# Side-chain swaps in a nanobody against a UbiC transcription regulator-associated domain

Target sequence: MYARLEESGRRVASFAEKVGSRMPTPEEASRLQLGQGVTVLTVARVAYAQDGTPLEVNDMVLPADRCELTYEWTAD

Starting nanobody (VHH): QVQLVESGGGLVQAGGSLRLSCAASGSISSFLLTGWYRQAPGKQRELVAAILIDGRTSYADSVKGRFTLSRDNAKNTVYLQMNSLKPEDTAVYYCNVLDHRLYWGQGTQVTVSS

Modelled complex:
């Protein structure tokens, strides 16, 4: 979830992200209604201003059988 | 699972210095973010200083020039050197890291008397 932090007068300039996978905890399996053997994707992301100030931090747990992550960027 | 152990808080007179430490159970060079936040009674938690995975540091305007964030990767420890302390710096200081999840320390009290 990307929360609004621009009240400080700073804009999001970039992101850093860590993606992983693991078996869910029992709480995650119940909350996400996961079948047996379904893994989760973990996504941690920081949004930060041009000067490096962190503006938003987010961590997500996603069902791997129903979600995928897609990335597009330019070389250089 | 990352565990964080904070130390170095205490009572100090205005104009004095303290150094806070935060020892992490994981490799701090791999964390997306490592930082210090603080919360004074009746106020929202606010950023004090942060270091990103690429090594850039940032500081709240209220502490720039007085506080310095540093890290020792061999000891997996982050330090906050706090100089020229003011009563307004009185707060509980929390270390945090963003790895695969966001983790917080238990907090350490800093009290600056006039």

The target is a UbiC transcription regulator-associated domain-containing protein from Pseudonocardiaceae, possibly just one domain of it. Every structure and binding effect described here is a computational prediction, not a measurement. Numbering is sequential along each chain and follows no antibody scheme.

The site on the target includes nonpolar strand residues A44, V46 and V57, along with Y48 and loop residues L5, G52, T53 and P54. The strands also carry charged K18, R22 and D59. Each variant is built on the template, the best design so far, which is initially the starting nanobody.

## 1. L52F/S58I

In CDR2, L52 rests against target Y48 and G52, and S58 against target T53. Of template and variant, the better predicted binder is the template, by far. The variant has no reliable pose, so contacts cannot explain the loss, and neither swap can be singled out.

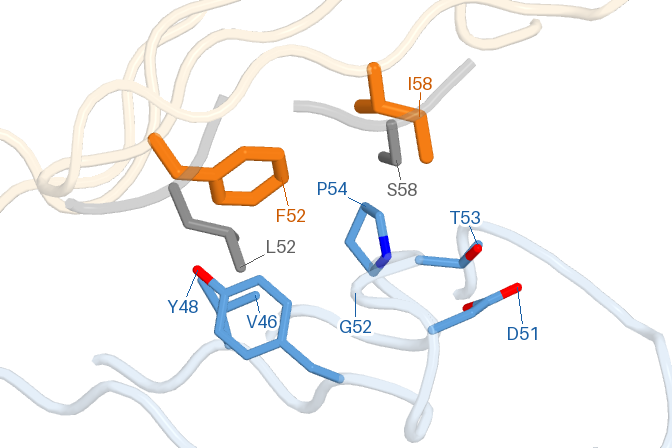
L52F/S58I near target Y48, G52 and T53, with old side chains gray, new ones orange and target residues blue. The close-ups each come from a single predicted structure, whose polar contacts are dashed; a bond that most other predictions lack is treated as absent in the text.

## 2. L52R

Binder L52 touches target Y48 and G52. L52R is predicted to leave binding about unchanged, and the template stays. R52 keeps Y48 but not G52, and binder L102 loses its backbone hydrogen bond to target D59. Arginine's long aliphatic stem probably stands in for leucine against the ring.

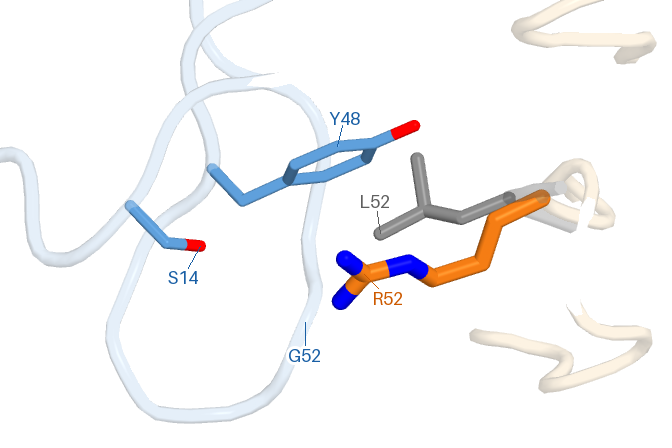
L52R beside target S14, Y48 and G52.

## 3. S30D/L33F

In CDR1, S30 makes a backbone hydrogen bond to target K18, and L33 touches target P54. Checked in silico, the pair looks like a binding upgrade and becomes the template.

D30 keeps the backbone bond, while F33 reaches target L5, V46, Y48, P54 and V57. Binder L47 now touches target T53, and binder S58 hydrogen-bonds to it, though some leucine contacts with target A44 and V57 lapse. The ring plausibly covers the nonpolar patch better, but this variant cannot separate the two swaps.

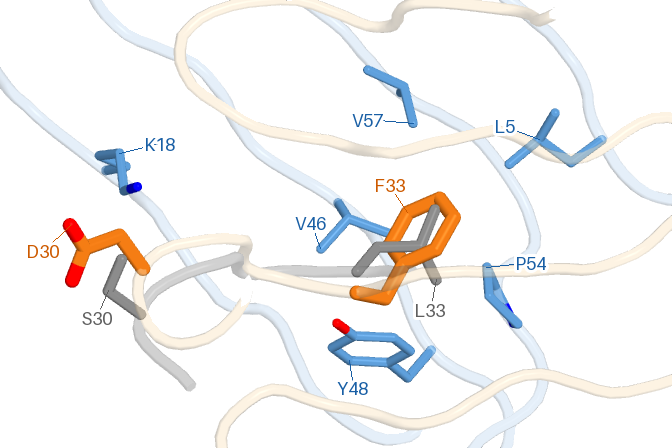
S30D/L33F with target L5, K18, V46, Y48, P54 and V57.

## 4. L52D

In this template, L52 lies against target Y48. The L52D variant is one to drop, with far worse predicted binding. No dependable pose emerges. Since arginine is tolerated here, the likely trouble is a short, negatively charged side chain with little nonpolar surface to offer the tyrosine.

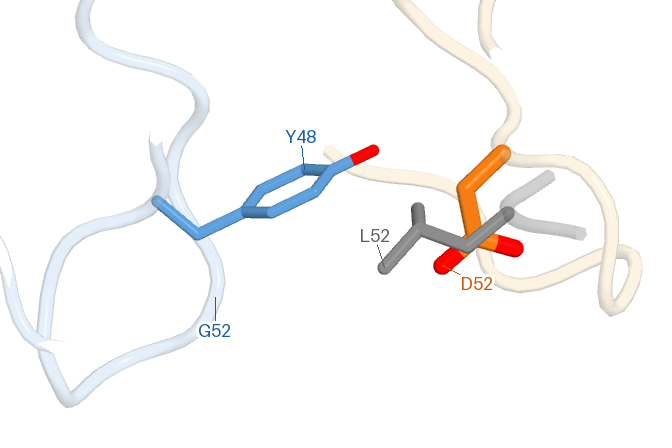
L52D beside target Y48 and G52.

## 5. H100D

In CDR3, H100 only grazes target K18, T42, A44 and D59. H100D gives a predicted affinity gain and is carried forward.

D100 forms a salt bridge with target R22 and sits against T42. Binder R101 gains a salt bridge to target E28, and binder L98 regains target A44. The likely benefit is a complementary charge replacing a loosely engaged ring.

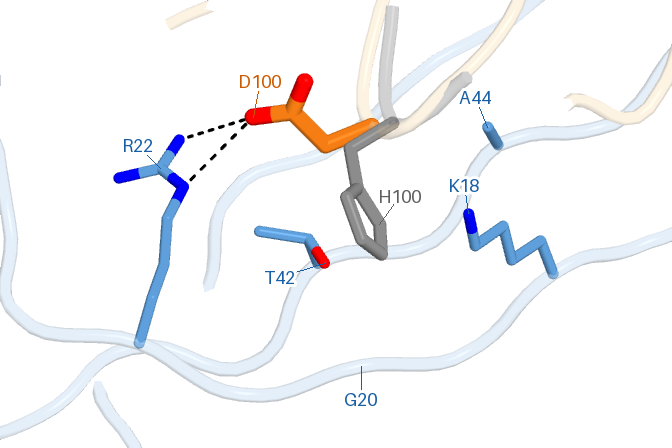
H100D among target K18, R22, T42 and A44.

## 6. L98R

CDR3 residue L98 covers target A44, V46 and V57. Between the template and L98R, the predictions strongly favor the template.

R98 hydrogen-bonds to the backbone of target R45 and N58 and forms a salt bridge with D59. However, it leaves V46, and binder D100 loses target R22 and T42. The new polar bonds probably cannot repay those losses and the cost of stripping water from a charge on a nonpolar surface.

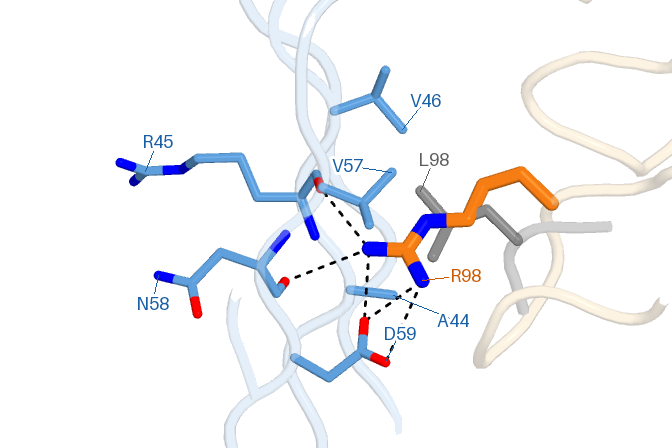
L98R with target A44, R45, V46, V57, N58 and D59.

## 7. F33L/D99W

Binder F33 currently touches target L5, V46, P54 and V57, while binder D99 forms a salt bridge with target K18. The computational screen predicts weaker binding for this pair, so the template stays.

L33 reaches only P54, and W99 leans on K18 with no charge to pair. New contacts from binder Y37 to target L5 and binder L102 to target V57 apparently do not compensate. Either swap, or both, could be responsible.

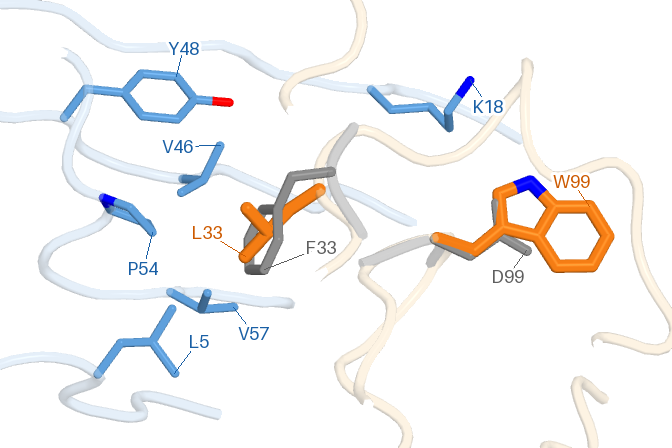
F33L/D99W with target L5, K18, V46, P54 and V57.

## 8. L98M

Binder L98 sits on target A44, V46 and V57. In silico, L98M looks like a binding upgrade, and it becomes the template.

M98 touches the same residues, while binder F33 regains target Y48 and binder L102 regains target V57. Binder R101 loses both its unfavorable closeness to target R22 and its salt bridge with E28, and binder L32 leaves target E17. Flexible, unbranched methionine may let its neighbors settle while keeping the patch nonpolar.

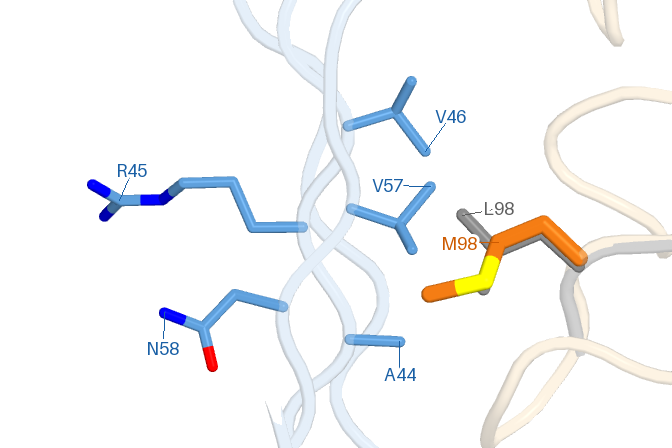
L98M against target A44, V46 and V57.

## 9. L32F/F33M

In CDR1, L32 touches target A16, K18, A44 and V46 and makes a backbone hydrogen bond to Y48. Binder F33 spans target L5, V46, Y48, P54 and V57. This variant is dropped, as its modelled binding is far worse.

The pose shifts. F32 spreads across the strands without the Y48 bond, and M33 keeps only V57. A ring at 32 seems unable to replace one at 33, although the swaps' separate effects are unknown.

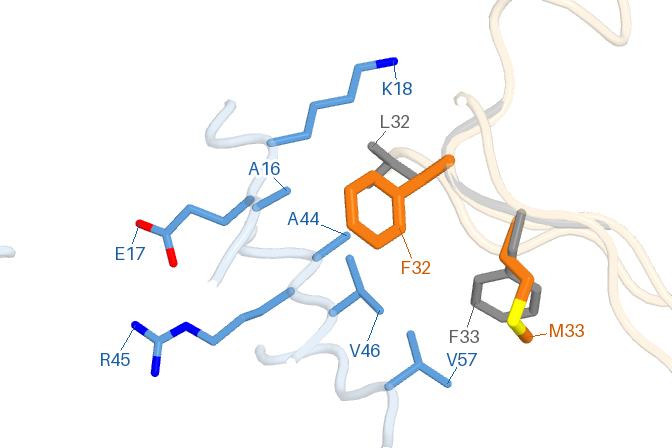
L32F/F33M near target A16, K18, A44, V46 and V57, with the old binder laid onto the new pose.

## 10. D99Y/D100K

Binder D99 pairs with target K18, while binder D100 pairs with target R22 and touches T42. The variant shows a large predicted affinity loss and is set aside. Its pose is too uncertain to read. Removing both acids and adding a positive charge near a basic patch probably spoils the electrostatic match.

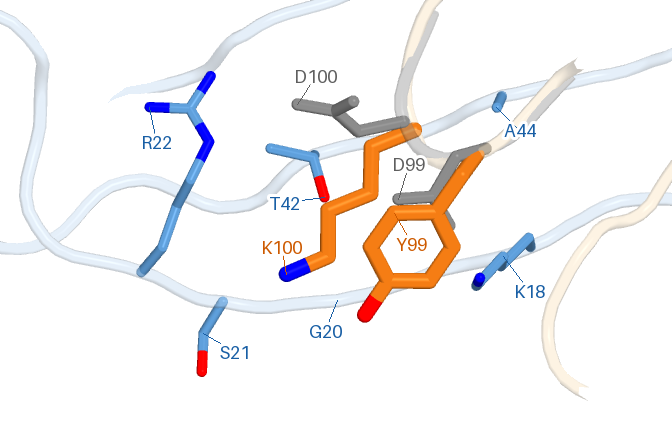
D99Y/D100K laid onto the template's pose, near target K18, R22 and T42.

## 11. S58T

Binder S58 hydrogen-bonds to target T53. Of the template and S58T, neither is the clearly better predicted binder, so serine stays. T58 bonds instead to the backbone of target D51 and touches G52, apparently an even trade for a small hydroxyl side chain.

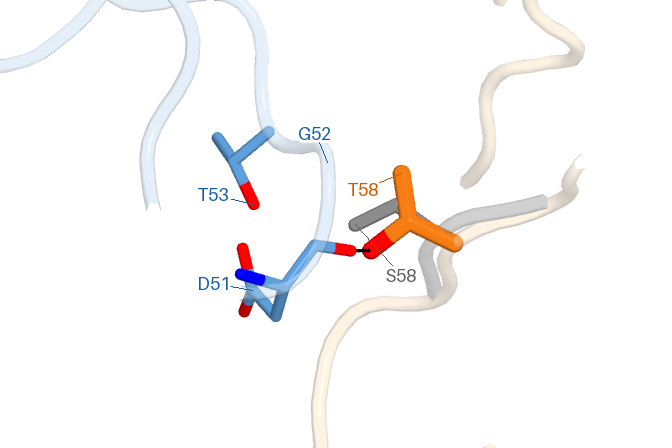
S58T beside target D51, G52 and T53.

## 12. D99T/D100T

Binder D99 and D100 form salt bridges with target K18 and R22, respectively. The double swap is predicted to weaken binding greatly and is not kept. No trustworthy pose results. Threonine is small and neutral, which suggests that losing the acids is costly even without added bulk or repulsion, though its branching might also alter the loop.

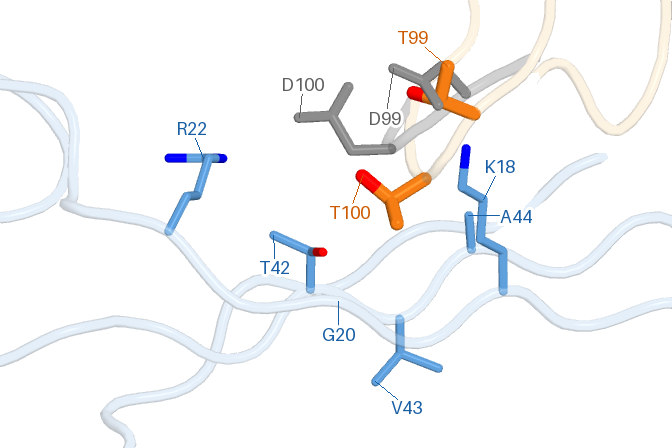
D99T/D100T laid onto the template's pose, near target K18, R22 and T42.

## 13. L102V

CDR3 residue L102 rests on target V57. Checked computationally, L102V looks like a major binding downgrade, leaving the template in place. V102 still touches V57, but binder F33 loses target Y48. The shorter side chain may disturb nearby packing, though the contacts hardly explain so large an effect.

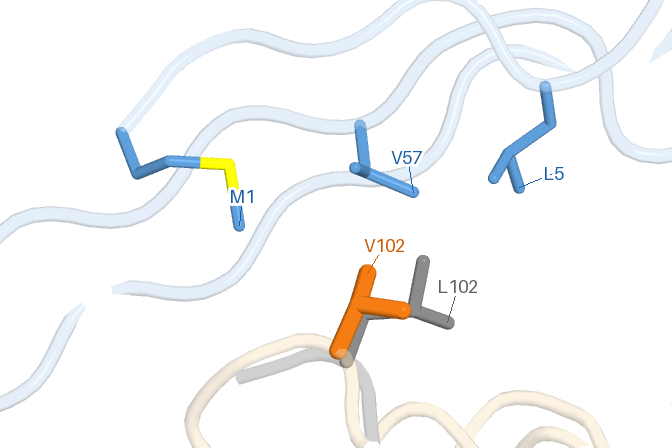
L102V with target M1, L5 and V57.

## 14. M98I

Binder M98 lies over target A44, V46 and V57. The M98I variant is a drop, predicted to bind worse.

I98 exchanges A44 for target P54. Binder F33 loses target L5, V46 and Y48, while binder L102 and W104 pick up L5. Branching next to the backbone probably interferes with the seating of the phenylalanine.

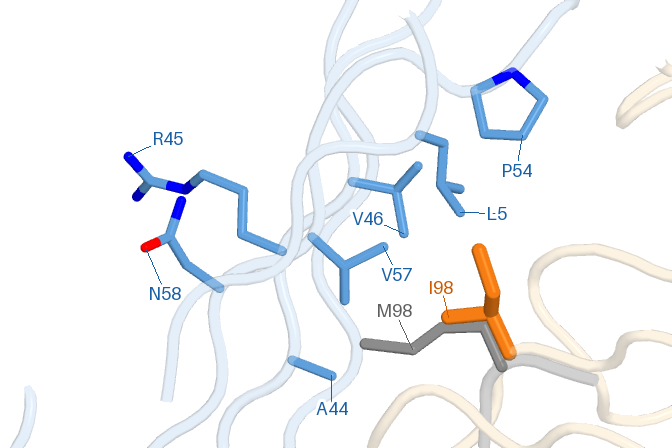
M98I among target L5, A44, V46, P54 and V57.

## 15. L32E/S58T

Binder L32 contacts target A16, K18, A44 and V46, with a backbone bond to Y48. Binder S58 bonds to target T53. The pair gives a steep loss of predicted affinity and is discarded.

E32 hydrogen-bonds to Y48 but loses all of leucine's packing, while T58 retains the T53 bond. Because S58T alone is neutral, the charge at 32 is the likelier cause.

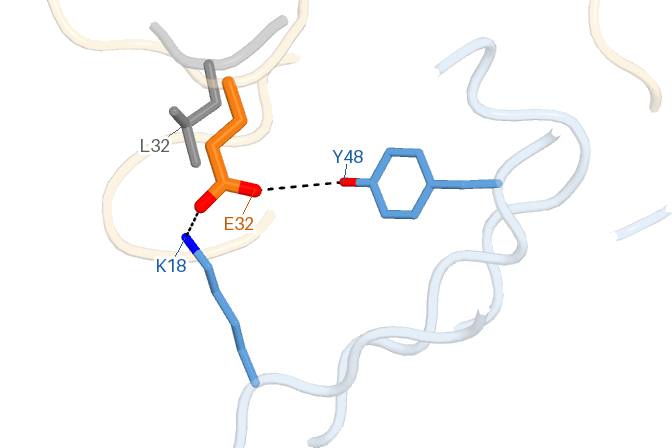
L32E near target K18 and Y48, with the old binder laid onto the new pose.

## 16. S58Y/L102Q

Binder S58 bonds to target T53, and binder L102 touches target V57. Of the two designs, the template is by far the better predicted binder.

Y58 lies against target T53 and P54 without the hydrogen bond, and Q102 still meets V57. Binder F33 loses target L5 and Y48, binder L47 loses target T53, and binder R101 approaches like-charged target R22. Bulk at 58, polarity at 102, or both may be responsible.

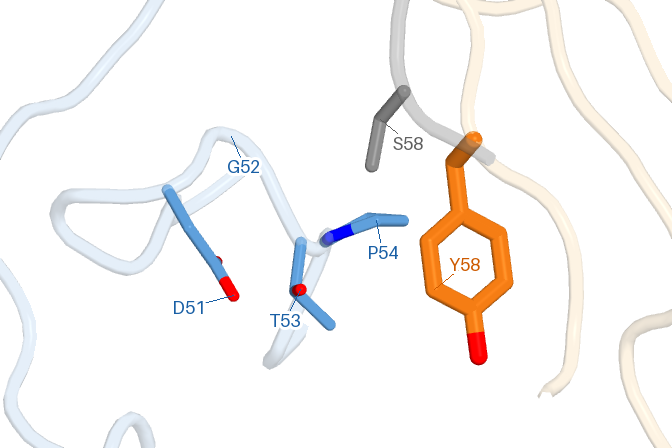
S58Y beside target D51, G52, T53 and P54.

## 17. L102W

Binder L102 sits against target V57. In the screen, L102W is predicted to weaken binding sharply, so leucine stays. W102 keeps V57, but binder F33 loses target L5 and Y48, and binder L47 loses target T53. With both valine and tryptophan disfavored, leucine's size and shape seem to matter for the surrounding packing.

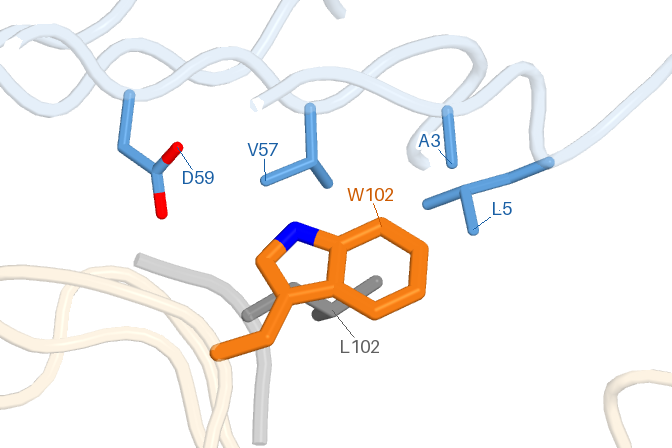
L102W with target A3, L5, V57 and D59.

## The resulting design

The best design overall is variant 8, carrying S30D/L33F/L98M/H100D. It is predicted to bind far better than the start, and its interface is modelled with confidence.

Final sequence: QVQLVESGGGLVQAGGSLRLSCAASGSISDFLFTGWYRQAPGKQRELVAAILIDGRTSYADSVKGRFTLSRDNAKNTVYLQMNSLKPEDTAVYYCNVMDDRLYWGQGTQVTVSS

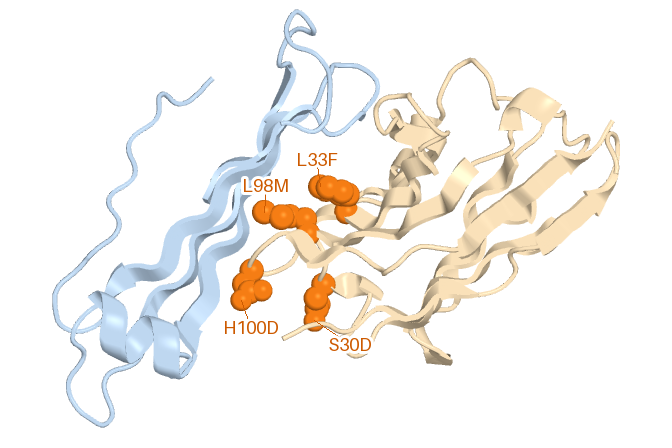
The whole final complex, with the target pale blue, the binder pale orange and side chains that differ from the start as orange spheres.

## What this target wants from a binder

The predictions favor a closely fitted nonpolar core. Binder L32 covers target A16, A44 and V46, binder F33 spans target L5, V46, Y48, P54 and V57, and binder M98 lies over target A44, V46 and V57. Leucine is preferred at binder 102, against target V57. The case for F33 rests on paired swaps and on its lost contacts in several poorer variants.

Beside this core, the predictions favor acids at binder 99 and 100, facing target K18 and R22. CDR2 allows some latitude, with leucine or arginine at 52 and serine or threonine at 58. Binder D30 contacts the target through a backbone bond, and its own contribution is untested.

The predictions argue against charge at binder 32 or 98, isoleucine at 98, aspartate at 52, valine or tryptophan at 102, and removing both CDR3 acids. They also disfavor swaps that add contacts at one position while disturbing the core packing or those two salt bridges.